The target is the DNA primase/polymerase bifunctional N-terminal domain-containing protein from Actinomycetes.

Target sequence: MHTRVDDELDVTEWLLQAADDPARARAEWQTMDVALLRCGVHFSAIRAPAGVVFAVARSEDRVRVNEYLAAALHGGPVFVDRQSGWYYFLVPSGACASWRVPDTVWLGADSYLGVPHPSIDSSQCLARSSWCVAPDRPEAVCQADAVAQTVNLGRFLLAGARETDDV

Starting binder sequence: SKEEKFIKMLMEVAKKDYDEEKLKKIEKALRSGKYMSYLMEVYKDALLSEHKSKDALEETMKANLKVIPEDIEEEE

Backbone model:
């Protein structure tokens, strides 16, 4: 039987398997709320622009965007870097060869990514990077097809809106 | 404290290239508080970047340690 404290430790320990130096990653989380983790082994990530996410969510309101993402990704984990305007979707590490979605970047084994501590969510208004949908268990990842569907719909809607507003 | 943990973390990065005397000067400068906010922000900005190498963050931090004067204690 798991308690909530045990579940947070399990998620944190799973993420730390992606750290080259787990002690430093813990210190980075403790001091900066973000830690440098390697992609391509235990998870990979898809980076997408916030404009695409806002378009598919039909909102820029933080709460409504996060509710949309949770539903669209079936609880799969997503975090945002609000200053840079990038959304990061955690996905299984092995799917890169079939990824063909424009305006996105697959972050695999050649990449290191700053990942917020799982406790840093959108209620942390001063956090520059925070979870929109936090991982709720070890190995929690999005399905890559769900991410592709979400991003492609956003890209379609954004392209349609730009054509309408173009003068 | 966050500051104490950051100092320890940054000193581990500096250990690779600096001798014990220089490390003591760097640590003293960090504990003075004068450079702390700048170096913490540099580290945080580097963490939010995507990197192709685990060493890239450390190289960024080592380059920014140059904000600390080399002979700070010799003037006192």
């Amino acid at each position: 039987m798991h308690t909530r404290v045990d579940d947070e430790l399990d998620v944190t320990e799973w993420l730390l398997q992606a750290a080259d130096d787990p002690a430093r990653a813990r210190a980075e989380w403790q001091t900066m709320d973000v830690a440098l983790l390697r992609c391509g082994v235990h998870f990979s990530a898809i980076r997408a622009p916030a404009g695409v996410v806002f378009a598919v969510a039909r909102s820029e309101d933080r709460v409504r965007v996060n509710e949309y993402l949770a539903a669209a990704l079936h609880g799969g984990p997503v975090f945002v870097d609000r200053q840079s305007g990038w959304y990061y979707f955690l996905v299984p590490s092995g799917a890169c060869a079939s990824w063909r979605v424009p305006d996105t970047v697959w972050l695999g084994a050649d990449s290191y990514l700053g990942v917020p501590h799982p406790s840093i969510d959108s209620s942390q208004c001063l956090a520059r990077s925070s979870w929109c949908v936090a991982p709720d268990r070890p190995e929690a990842v999005c399905q890559a097809d769900a991410v592709a569907q979400t991003v492609n719909l956003g890209r379609f809607l954004l392209a349609g809106a730009r054509e309408t507003d173009d003068v | 404290s966050k500051e104490e943990k950051f100092i320890k973390m940054l000193m581990e990065v500096a250990k690779k290239d600096y001798d014990e005397e220089k490390l003591k000067k760097i640590e003293k400068a960090l504990r003075s508080g004068k450079y702390m906010s700048y170096l913490m922000e540099v580290y945080k900005d580097a963490l939010l970047s995507e990197h192709k190498s685990k060493d890239a963050l450390e190289e960024t931090m080592k380059a920014n340690l140059k904000v600390i004067p080399e002979d700070i204690e010799e003037e006192e």

All structures and binding outcomes here were computed by a model, and none was measured.

## Step 1: E50D

E50D was level with the starting design by the score, and was not kept. In the binder's loop, the shorter aspartate retained the salt bridge to target R47 and the hydrogen bond to target Y88, though packing against Y88 and L107 went. Either acid apparently reached the polar partners well enough.

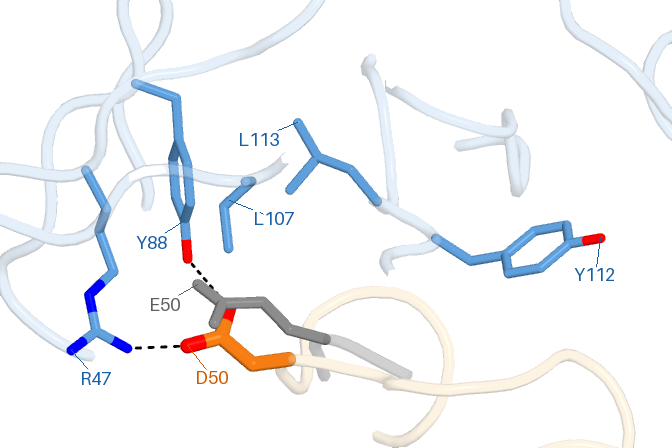
E50D near target R47, Y88 and L107, with the old side chain gray, the new one orange and target residues blue. Each close-up shows one of several predicted models, with close polar atoms joined by dashes; a bond that most other predictions lack is treated as absent in the text.

## Step 2: K44I/H51Y

K44I/H51Y was inferior by the score, so the start remained the working design. I44, in the binder's third helix, still lay against target M32. Y51, in the loop, kept histidine's contact with target L36 and its backbone hydrogen bond to Y112. Binder L47 lost touch with target E28, but such similar contacts hardly explained the decline.

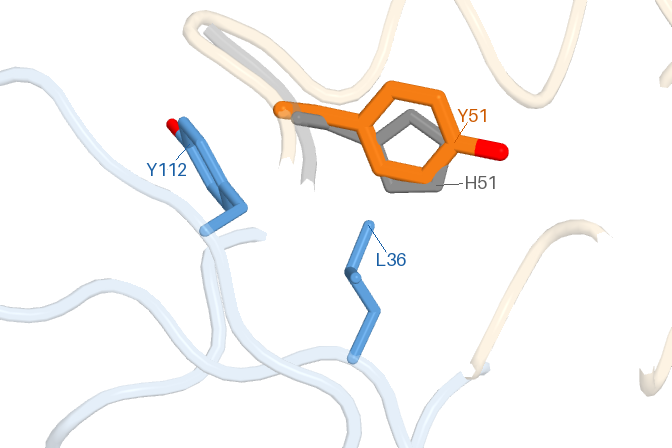
H51Y beside target L36 and Y112.

## Step 3: L47Y

By the score, L47Y was far inferior, and it was discarded. The leucine in the third helix had nestled among target E28, M32, V34, A35 and L36. With tyrosine, the binder could not be placed reliably. A rigid ring tipped with a hydroxyl was probably too bulky for this largely nonpolar site.

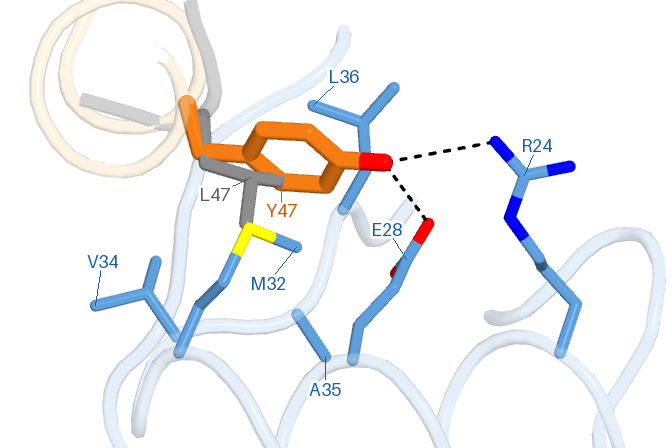
L47Y among target E28, M32, V34, A35 and L36.

## Step 4: I26L/L47M

I26L/L47M proved superior by the score and became the working design. Position 26, in the second helix, made no lasting contact with the target before or after. M47 kept leucine's packing partners and added a backbone hydrogen bond to target G114. Binder Y43 and H51 gained hydrogen bonds to target R24 and Y88, respectively, while binder E50 lost its salt bridge.

Flexible methionine may have settled where tyrosine could not, letting the backbones approach, although I26L could also have contributed.

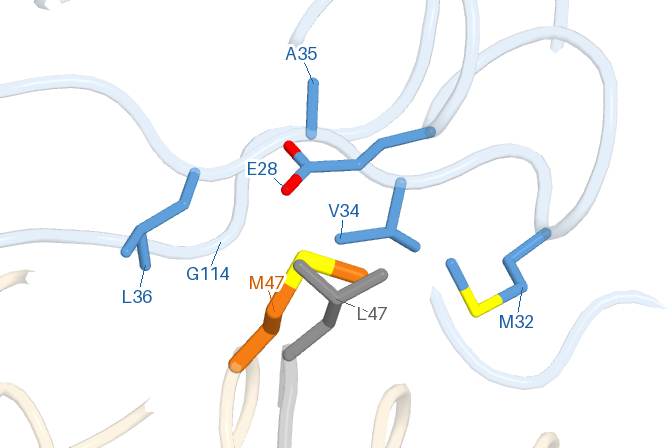
L47M with target M32, V34, L36 and G114.

## Step 5: K2D/L48M

With K2D/L48M, the design was far inferior by the score, and both substitutions were dropped. D2, in the first helix, still touched target T31 and added Q30. M48, in the third helix, stayed against target V34 and R128 but exchanged S129 for D81. Binder M9 lost contact with target A27. These modest shifts neither accounted for so large a fall nor singled out a cause.

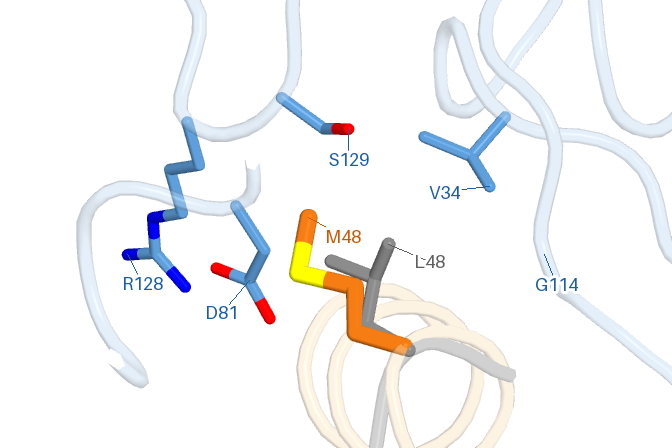
L48M near target V34, D81, R128 and S129.

## Step 6: D45F

D45F scored as far inferior to the working design, which stayed unchanged. The aspartate in the third helix had formed a salt bridge with target R128, and the variant had no dependable bound arrangement. Phenylalanine offered no negative charge, so the loss of that pairing, perhaps along with the ring's bulk, was the likely cause.

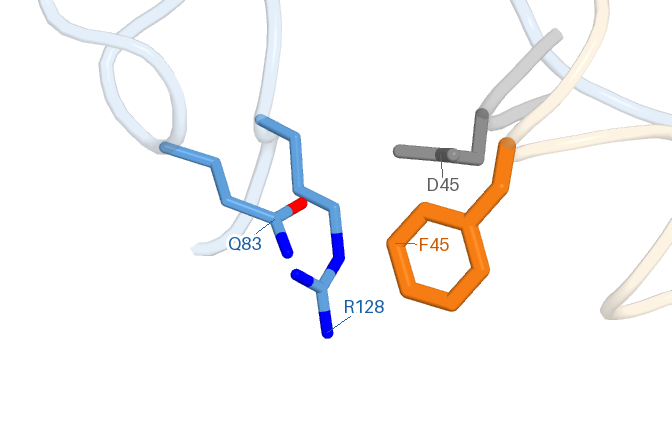
D45F near target Q83 and R128.

## Step 7: K2R/Y43N

The pair K2R/Y43N came out far inferior by the score and was set aside. R2 gained a hydrogen bond to the backbone of target T31 and a salt bridge to D33. In the third helix, Y43 had hydrogen-bonded to target R24 and E28 and rested against E28 and M32, whereas N43 only grazed M32. Losing tyrosine's reach and broad ring probably outweighed anything arginine added.

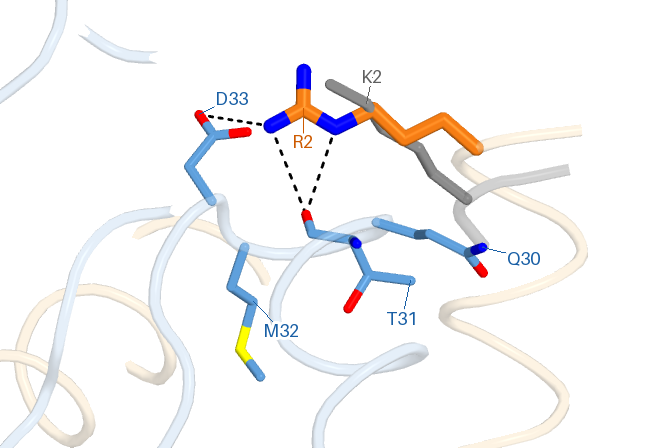
K2R beside target T31 and D33.

## Step 8: K54E

The score ranked K54E as superior, and it was carried forward. In the fourth helix, lysine had leaned on target Y112 with its positive charge close to target R24. Glutamate removed that repulsion, though it now lay against the similarly charged target D20. Binder H51 also gained a further hydrogen bond to the backbone of Y112. Relief near the arginine plausibly mattered more than the new proximity of two acids.

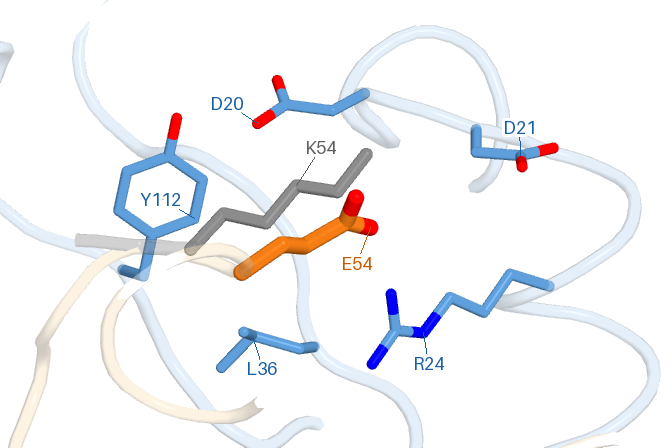
K54E near target D20, R24 and Y112.

## Step 9: K2L/V13D

K2L/V13D left the score essentially unchanged and was not adopted. L2 extended lysine's contact with target T31 to A27 and E28. Position 13, also in the first helix, stayed clear of the target. Binder M40 and K44 gained contacts around target M32, while binder K5 lost Q30 and F6 lost T31. The gains and losses may have cancelled.

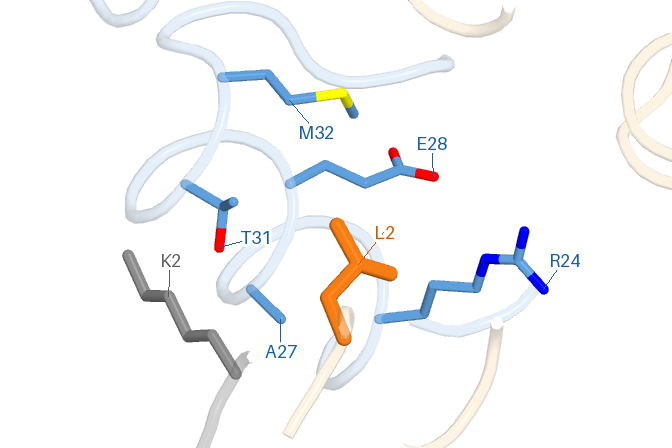
K2L near target A27, E28 and T31, with the old binder laid onto the new pose.

## Step 10: V13M/E58I

V13M/E58I was neither superior nor inferior by the score, so the working design stood. In the fourth helix, isoleucine gave up the salt bridge from E58 to target R24 and only brushed that arginine, as did M13. The bridge therefore seemed dispensable, unless methionine made up for it.

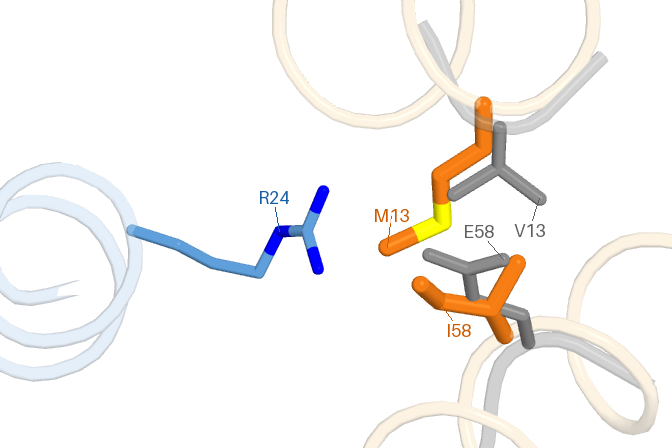
E58I and V13M around target R24.

## Step 11: F6E/E58I

For F6E/E58I, the result was far inferior by the score, and neither substitution was retained. F6, in the first helix, had covered target T31 and M32, and the variant's placement was uncertain. Since E58I had been tolerated alongside V13M, suspicion fell on F6E, which put a charge where a nonpolar ring had met the target's methionine.

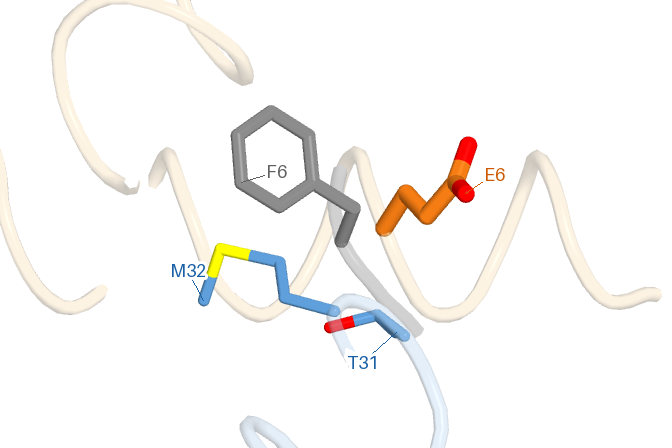
F6E beside target T31 and M32.

## Step 12: M9I/H51V

M9I/H51V was superior by the score, and both substitutions entered the working design. I9, in the first helix, touched target A27 and E28 just as methionine had. V51 gave up histidine's side-chain hydrogen bonds, including those to target R47 and Y88. It packed against target L36 and Y112 and kept the backbone bond to Y112, while binder E50 regained its salt bridge with R47.

Compact valine, well suited to an extended backbone, may have fitted beside this target strand and left R47 free for E50. Its share could not be separated from that of M9I.

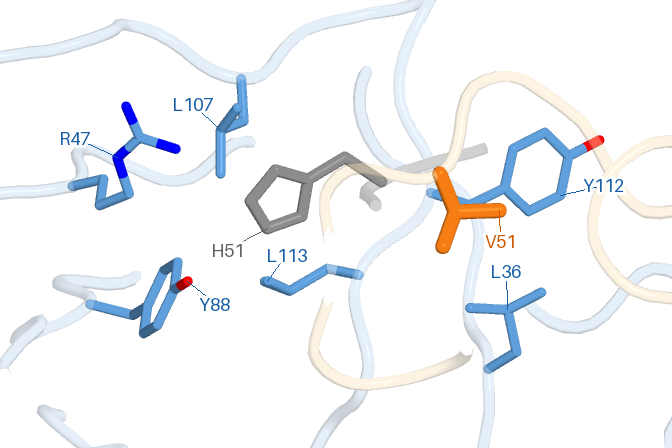
H51V among target L36, R47, Y88 and Y112.

## Step 13: K52V/L57N

Judged by the score, K52V/L57N was far inferior, and it went no further. K52, in the loop, had only skimmed target D110, S111 and Y112, while L57, in the fourth helix, had rested on target L36. No trustworthy complex emerged for the variant. Replacing a leucine pairing with a polar amide seemed the likelier cause, though neither substitution was tried alone.

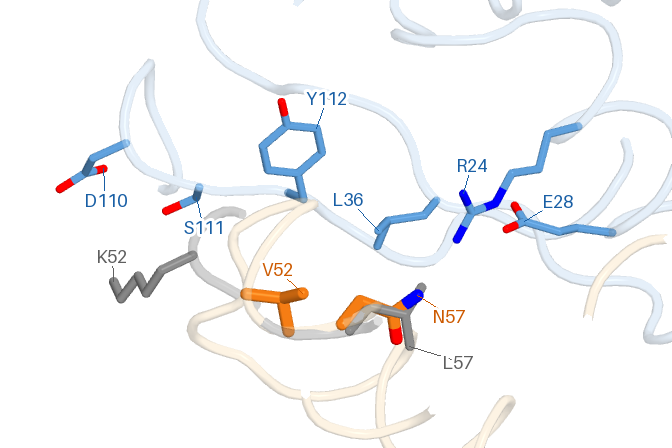
K52V/L57N near target L36, D110, S111 and Y112.

## Step 14: E58D

E58D roughly tied with the working design by the score and was not taken up. Aspartate preserved the salt bridge to target R24, and binder Y43 and E54 gained contacts with that arginine. As in step 10, position 58 appeared forgiving.

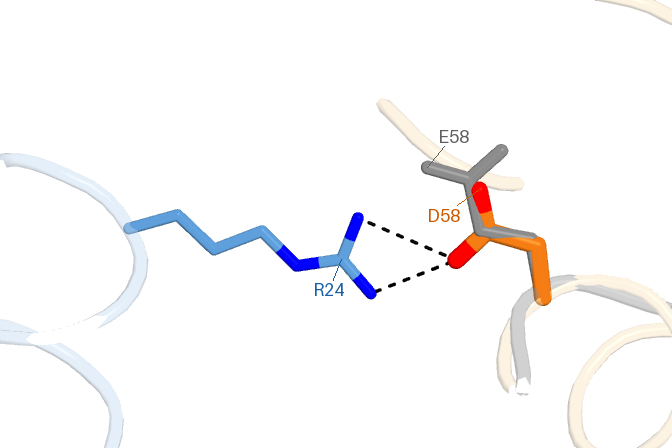
E58D beside target R24.

## Step 15: F6Y/V13T

F6Y/V13T turned out far inferior by the score, leaving the working design in place. F6 had sat against target T31 and M32, and V13 had only grazed target R24. The variant could not be positioned with confidence. Position 13 had accepted aspartate and methionine in other pairs, which pointed toward F6Y. Even an added hydroxyl may have been too polar or too large there.

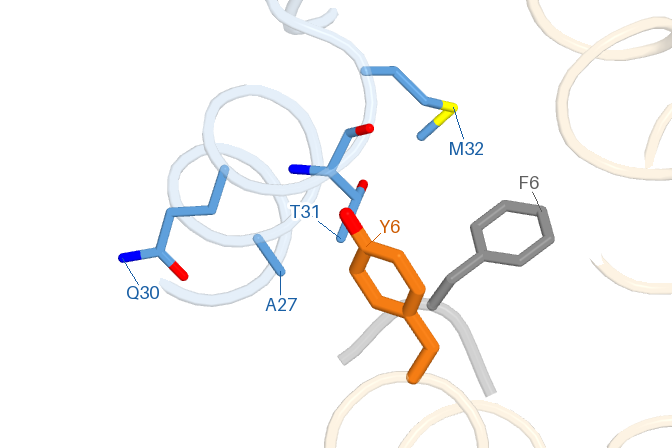
F6Y near target T31 and M32, with the variant laid onto the earlier design's pose.

## The final design and what the target wants

The best design came from step 12 and carried M9I/I26L/L47M/H51V/K54E. It was far superior to the start by the score, with a confidently predicted interface.

Final binder sequence: SKEEKFIKILMEVAKKDYDEEKLKKLEKALRSGKYMSYLMEVYKDAMLSEVKSEDALEETMKANLKVIPEDIEEEE

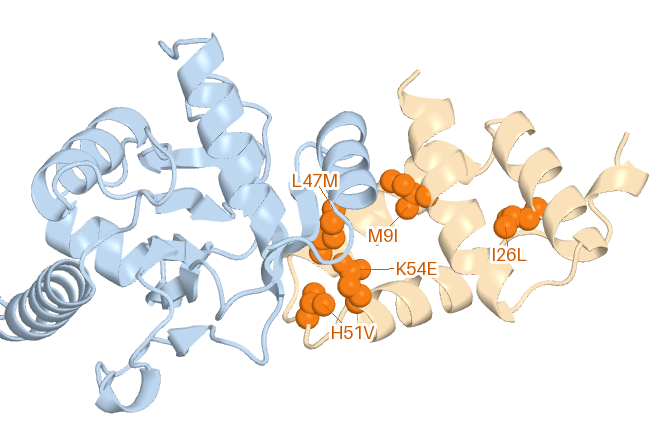
The whole final complex, with the target pale blue, the binder pale orange and side chains that differ from the start as orange spheres.

The predictions favored a nonpolar center covering target M32, V34 and L36. Binder position 47 suited a flexible aliphatic side chain such as methionine, supported by F6, L48 and L57. Y43 supplied both a ring against target M32 and a hydrogen bond to E28. The best design paired M47 and a compact V51 with backbone hydrogen bonds to target G114 and Y112, respectively, and placed I9 against A27 and E28.

Around that center, the predictions favored acids facing the target's arginines: binder D45 for R128, either acid at 50 for R47, and E54 for R24, with which it formed a salt bridge in the final model. Binder positions 13 and 58 looked more permissive.

The clearest things to avoid for predicted binding were tyrosine at binder position 47, phenylalanine in place of D45, and lysine at 54 beside target R24. Paired substitutions also argued, less directly, against polar groups at 6 or 57 and a short side chain at 43.